Q: An aspartate sits on a strand of the target, a pyridoxamine 5'-phosphate oxidase from Geodermatophilaceae, in the site facing a 66-residue minibinder.

Target sequence: MPTTDPDRRHEALVREDCLRLLATTAIGRLAYTQAALPVVRPVSFSLDGDEVLIPATPGSPLLGAVRGSVVAFEADAYDAIARTGWTVTVIGPSRVLGGLPRPDLCLIAVHQGLVRGWRTCAPPLG

Starting binder: MTEQERVFELKDLILKSIDGRGVDEEYLARNGVRLLEAFYFPAENRYLVIVEYEGELYVFNVIRRN

Folding the sequences together gives this model.
């Protein structure tokens, strides 16, 4: 039995819409485990094929924490005037790309495995 | 300046730096943007551009249309 709450207006998005929305923004959050603690970190990102690409500096403790692990990536947008917005979460295995020509750059690739998103709508006029 | 405005300005600078010779590193440098990598994907006429700006790293997908 679904529970309806007029103050909770969320509409699930299909994968295609989630990915289209992700492509409209450039900053998100990477969530991962480091030393047994949840960590959330703002990151620049772009989509490339079936991956989320995130630049990182070598020596960042982030690299060791995400290499070979399942992580979560989230991006969102909110229109404060319309009081509407969206969020998309990508959950997938993460790897650090090798073979880059620069020693001062690493790329993290998060596979777009599980992609979920929701649209937040304004309450009805009452 | 908001992060969204900063990202918009960076993307605009990157678009203006791209011509038939690729990404103009000197143009970016004059605007305080250090180019780290520019990957070109011919099938999509797409650049994947990675820069450092004010100590932060950014990555952009840019499709050039002719």
């Amino acid at each position: 039995m679904p529970t309806t709450d007029p103050d909770r207006r969320h509409e699930a998005l299909v994968r295609e819409d989630c990915l289209r929305l992700l492509a409209t923004t450039a900053i998100g959050r990477l969530a991962y485990t480091q030393a047994a603690l949840p960590v959330v970190r703002p990151v620049s990102f772009s989509l490339d094929g079936d991956e989320v690409l995130i630049p990182a500096t070598p020596g960042s403790p982030l690299l060791g924490a995400v290499r070979g692990s399942v992580v979560a990536f989230e991006a969102d947008a909110y229109d404060a005037i319309a009081r509407t917005g969206w969020t998309v979460t990508v959950i997938g295995p993460s790897r650090v790309l090798g073979g880059l020509p620069r020693p001062d750059l690493c790329l993290i690739a998060v596979h777009q495995g599980l992609v979920r998103g929701w649209r937040t709508c304004a309450p009805p006029l009452g | 300046m908001t992060e969204q405005e900063r990202v918009f300005e960076l993307k605009d600078l990157i678009l203006k730096s791209i011509d038939g010779r690729g990404v103009d590193e000197e143009y970016l440098a004059r605007n305080g943007v250090r180019l780290l990598e520019a990957f070109y994907f011919p099938a999509e006429n797409r650049y994947l551009v990675i820069v450092e700006y004010e100590g932060e790293l950014y990555v952009f997908n840019v499709i050039r249309r002719n």

How are mutations to this binder judged?

A: All structures and binding effects come from computation rather than measurement. Each trial is compared with the template, the best design so far.

Q: What does F39L+N61T do, on the binder's first and third strands?

A: It underperforms in silico. L39 packs on target P101, while T61 trades the asparagine's hydrogen bond to the target's L47 backbone for bonding to S46. Binder R34 also loses its salt bridge to target D104, which may matter, but neither mutation can be singled out.

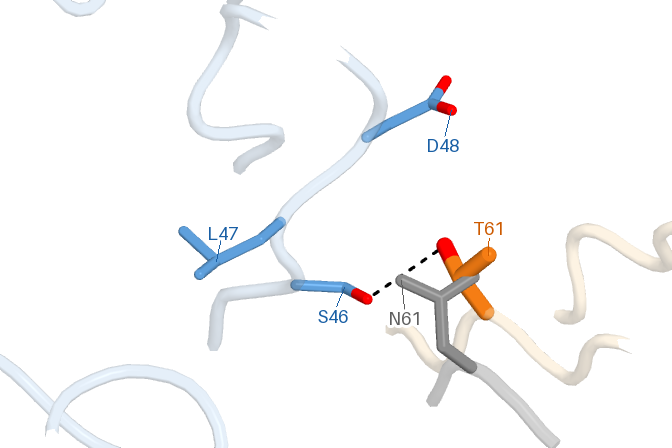
N61T beside target S46, L47 and D48, with the old side chain gray, the new one orange and target residues blue. Only one of the repeated predictions is pictured each time, with dashes for its possible hydrogen bonds; the text goes by what most predictions agree on, which may be fewer bonds.

Q: And V59I, on the third strand?

A: Predicted affinity is higher, and this becomes the template. Isoleucine keeps valine's backbone hydrogen bonds to target S44 and S46 and its packing against F45, S46 and P55, and adds packing on S44. The extra carbon probably fills space while preserving the beta-branched shape that suits a strand.

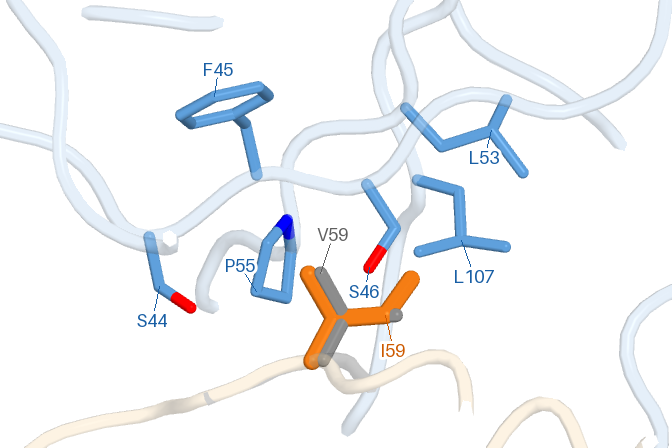
V59I with target S44, F45, S46, L53, P55 and L107.

Q: What about E3R, in the first helix?

A: It is a poorer predicted binder. Glutamate lies against target I27, whereas arginine rests on P42 instead. Leaving that hydrophobic neighbor may be the cost.

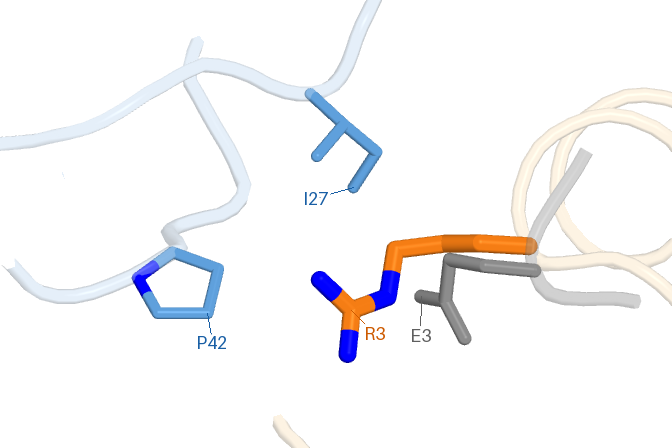
E3R with target I27 and P42.

Q: How does R46A+L48F fare, on the second strand?

A: It underperforms badly in silico, with no reliable placement on the target. Alanine cannot reproduce binder R46's salt bridge to target D48, and phenylalanine adds bulk where leucine only grazes target S46 and L53. Either could be responsible.

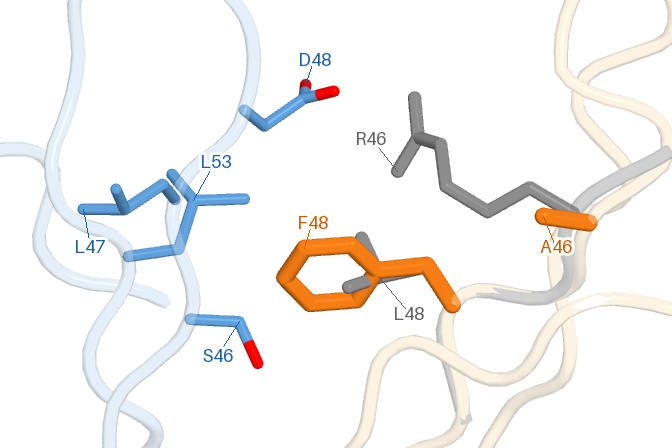
R46A+L48F laid onto the earlier design's pose, near target S46, L47, D48 and L53.

Q: What happens with V33I, in a loop?

A: Predicted affinity is essentially unchanged, so the template stays. Neither side chain holds a contact with the target, and a new backbone hydrogen bond from binder L36 to target R102 brings no evident benefit.

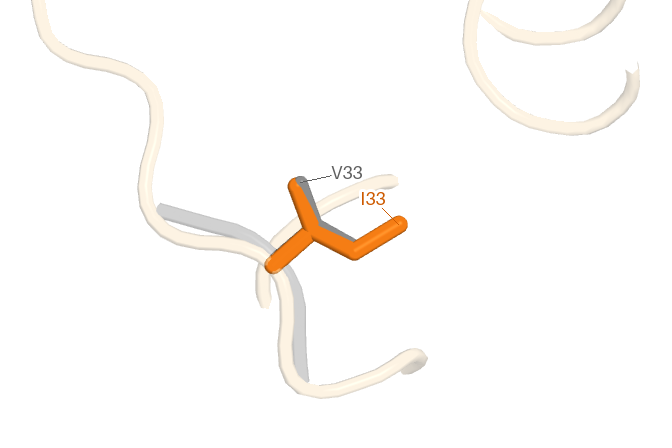
V33I, with no target residue close enough to draw.

Q: And R46Y alone?

A: It is predicted to diminish binding sharply, and the complex has no dependable pose. Tyrosine lacks the charge to pair with target D48. Both variants that remove this arginine fare very poorly, suggesting that its salt bridge anchors the template.

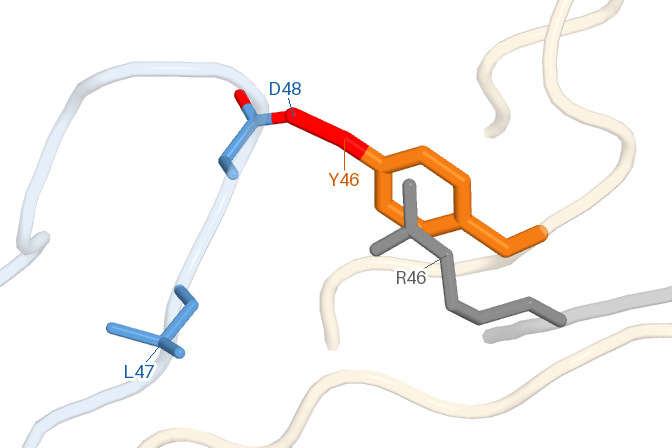
R46Y with target L47 and D48.

Q: What comes of E37K+I59L, on the first and third strands?

A: Predicted affinity is far lower, and the binder's position becomes uncertain. In the template, E37 packs against target P101, R102 and L105, so lysine might be repelled by that arginine. Leucine branches differently from isoleucine and might fit less well against target F45 and P55. The trial cannot separate these explanations.

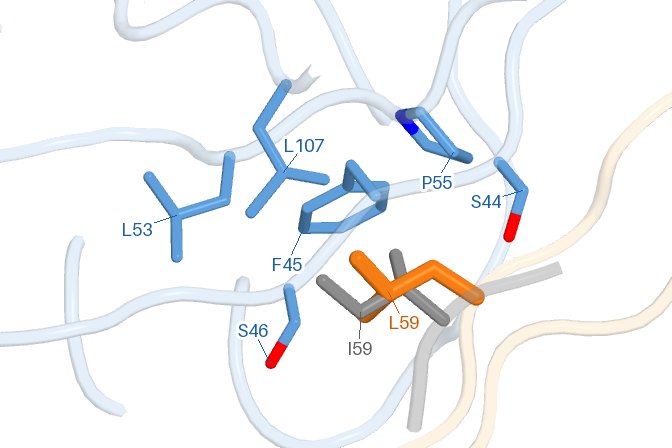
I59L with target S44, F45, S46, L53, P55 and L107.

Q: How about L36I+L48M, on the first and second strands?

A: The pair makes a poorer predicted binder. I36 stays on target L105 and has a backbone hydrogen bond to R102, but gives up leucine's packing there. M48 reaches target D48 and L53. Meanwhile, binder I50 leaves target L107 and binder I59 loses its backbone bond to target S46, so the new contacts may come at the expense of the overall fit.

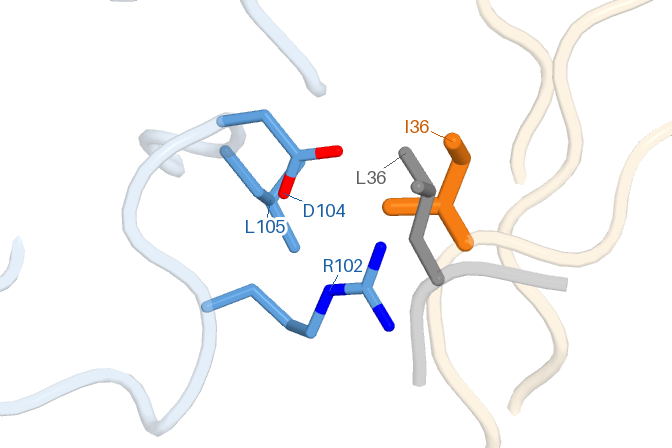
L36I with target R102, D104 and L105.

Q: What does V7A+K11R do, in the first helix?

A: It outperforms the template in silico and replaces it. A7 still touches target I27, and position 11 has no lasting target contact before or after. Binder Q4 now packs on target T25 and A26 and hydrogen-bonds to the A26 backbone. A smaller residue at 7 may let the helix settle closer, though this trial cannot divide the credit.

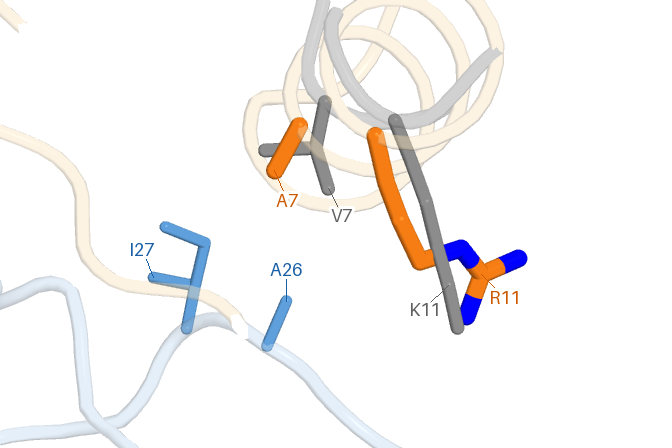
V7A+K11R with target A26 and I27.

Q: And N31Y, in the second helix?

A: Predicted binding holds about level, and the mutation is not kept. Neither residue engages the target, and binder Q4 loses its packing on target A26 without apparent cost.

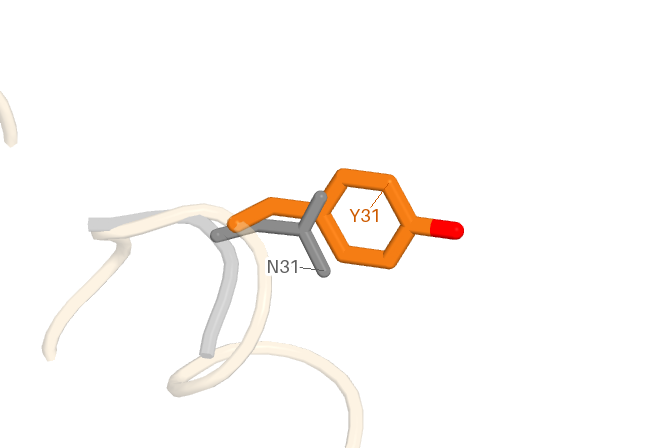
N31Y, with no target residue within drawing range.

Q: What about L36W+L57M, on the first and third strands?

A: It matches the template in silico and is set aside. Tryptophan retains packing on target R102 and L105 and extends to target P58 and D104, while methionine covers target P55, A56 and T57 as leucine does. Losses may offset the broader coverage, including binder R34's salt bridge to target D104 and binder I50's packing on target L107.

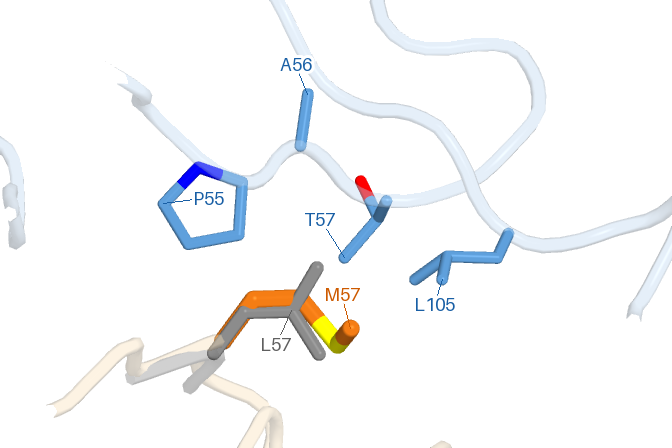
L57M with target P55, A56, T57 and L105.

Q: How does F8L+F41K fare, in the first helix and first strand?

A: It is predicted to boost binding and becomes the template. L8 keeps phenylalanine's contact with target T25 but not with A26. F41 has no stable target contact, whereas K41 forms a salt bridge with target D48, alongside binder R46. That charge pairing is a plausible source of the gain, although neither mutation is tested alone.

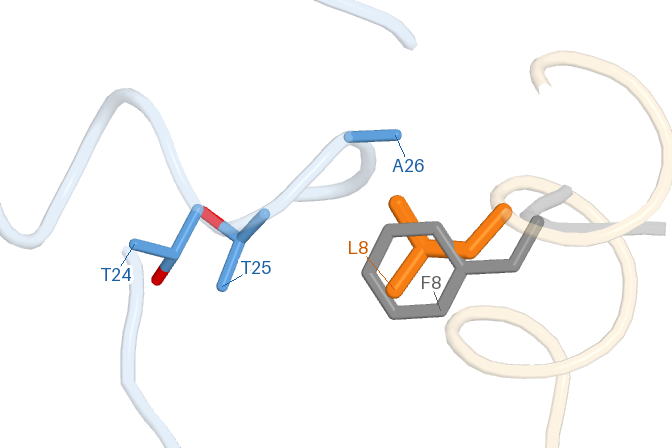
F8L with target T24, T25 and A26.

Q: And Y58F+R65K, on the third strand and near the C-terminus?

A: Predicted affinity is about the same, leaving the template in place. Phenylalanine lies on target S44 just as tyrosine does, so the hydroxyl appears dispensable. Position 65 stays clear of the target, and binder L8 slips off target T25.

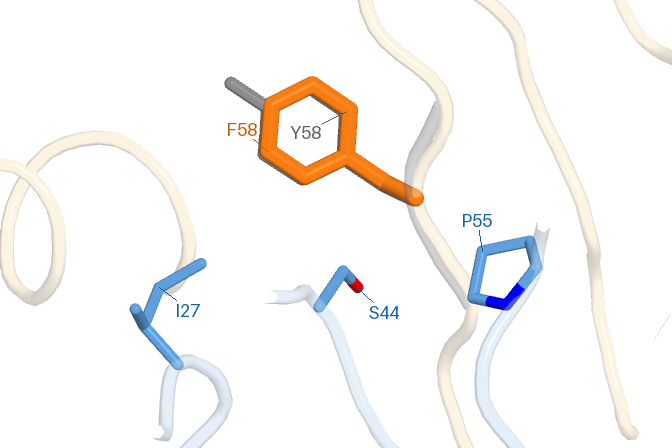
Y58F with target I27, S44 and P55.

Q: What happens with E37K+L48E?

A: This is a much poorer predicted binder. K37 only brushes target P101, losing glutamate's packing on P101 and R102. E48 hydrogen-bonds to target S46 but brings a negative charge close to target D48. Binder I59 and F60 also lose their backbone bonds to target S46. Charge repulsion could act at either position, and although both trials containing E37K fare very poorly, each carries another mutation.

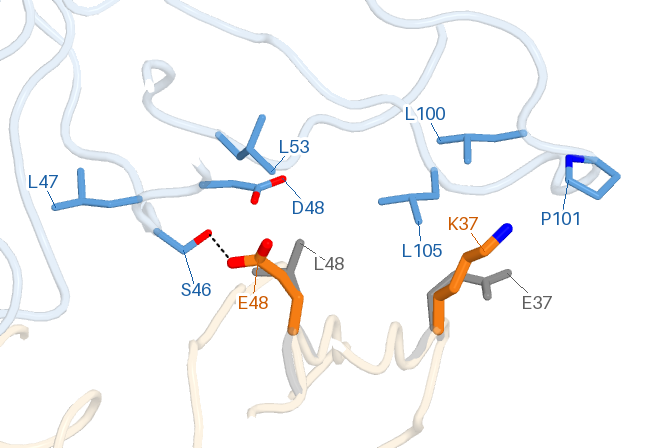
E37K+L48E with target S46, L47, D48, L53, L100, P101 and L105.

Q: What about R34H+K41L, both on the first strand?

A: Predicted affinity is much lower. R34, despite lying near the like-charged target R102, forms a salt bridge with target D104, and K41 forms one with target D48. Neither replacement keeps a steady target contact, and binder F60 loses its backbone bond to target S46. Removing the charge pairs probably explains the drop, in unknown shares.

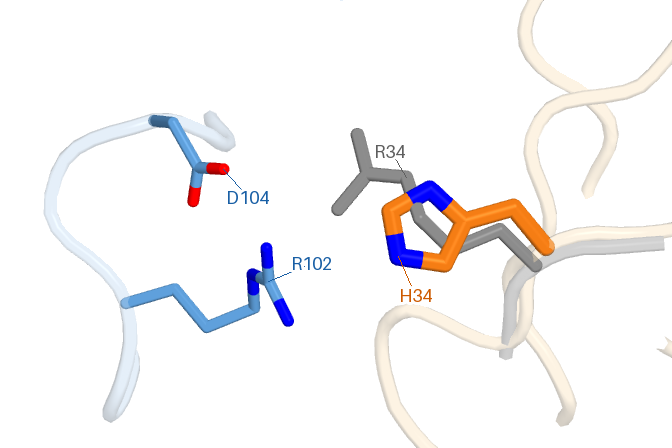
R34H with target R102 and D104.

Q: And G22E+A43K, both in loops?

A: The variant performs like the template in silico and is not adopted. Both positions stay off the target, so the new charges find no partners there. Binder L8 loses its contact with target T25, apparently harmlessly.

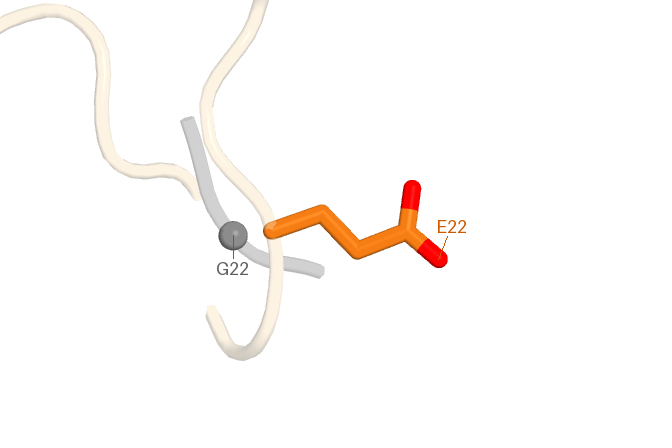
G22E, with no target residue near enough to show.

Q: What does A7V do, restoring the original helix residue?

A: It underperforms in silico. Valine touches target I27 as alanine does, and binder I59 regains packing on target S44, but binder L8 leaves target T25 and binder F60 leaves target A26. This isolates a preference for alanine in this template, perhaps because valine crowds the contact or is less suited to a helix.

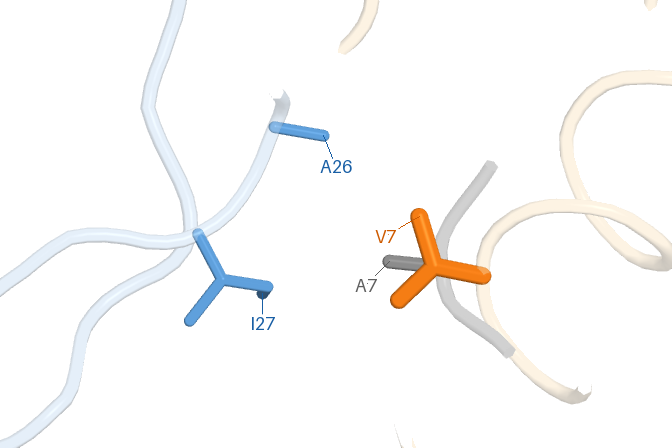
A7V with target A26 and I27.

Q: Which design is best overall?

A: The one carrying V7A+F8L+K11R+F41K+V59I. It is a far better predicted binder than the start, with a confidently modelled interface.

Final binder: MTEQERALELRDLILKSIDGRGVDEEYLARNGVRLLEAFYKPAENRYLVIVEYEGELYIFNVIRRN

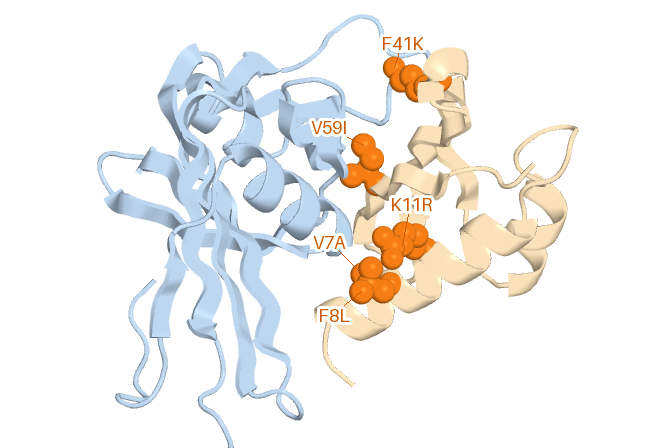
The final complex, with the target pale blue, the binder pale orange and side chains that differ from the start as orange spheres.

Q: What does this target want from a binder?

A: The predictions favor a strand running along target S44 to L47, held by backbone hydrogen bonds from binder I59, F60 and N61. Isoleucine is preferred to valine at 59, against target F45, L53 and P55. Binder position 57 accommodates leucine or methionine, and 58 tyrosine or phenylalanine.

They also favor positive side chains facing the target's aspartates: binder R46 and K41 at D48, and binder R34 at D104. The evidence is most direct for R46. Binder L36, E37, F39 and I50 supply mostly hydrophobic packing along the target's P101 to L107 stretch. In the first helix, a small alanine at 7 suits target I27, with binder Q4 bonding to the target's A26 and I27 backbone.

The predictions argue against replacing binder R46, arginine at 3 and valine at 7. Less certainly, since these appear only in paired mutations, they disfavor lysine at 37 near target R102 and an acid at 48 near target D48. Mutations at binder positions 22, 31, 33, 43 and 65, away from the target, offer no predicted gain.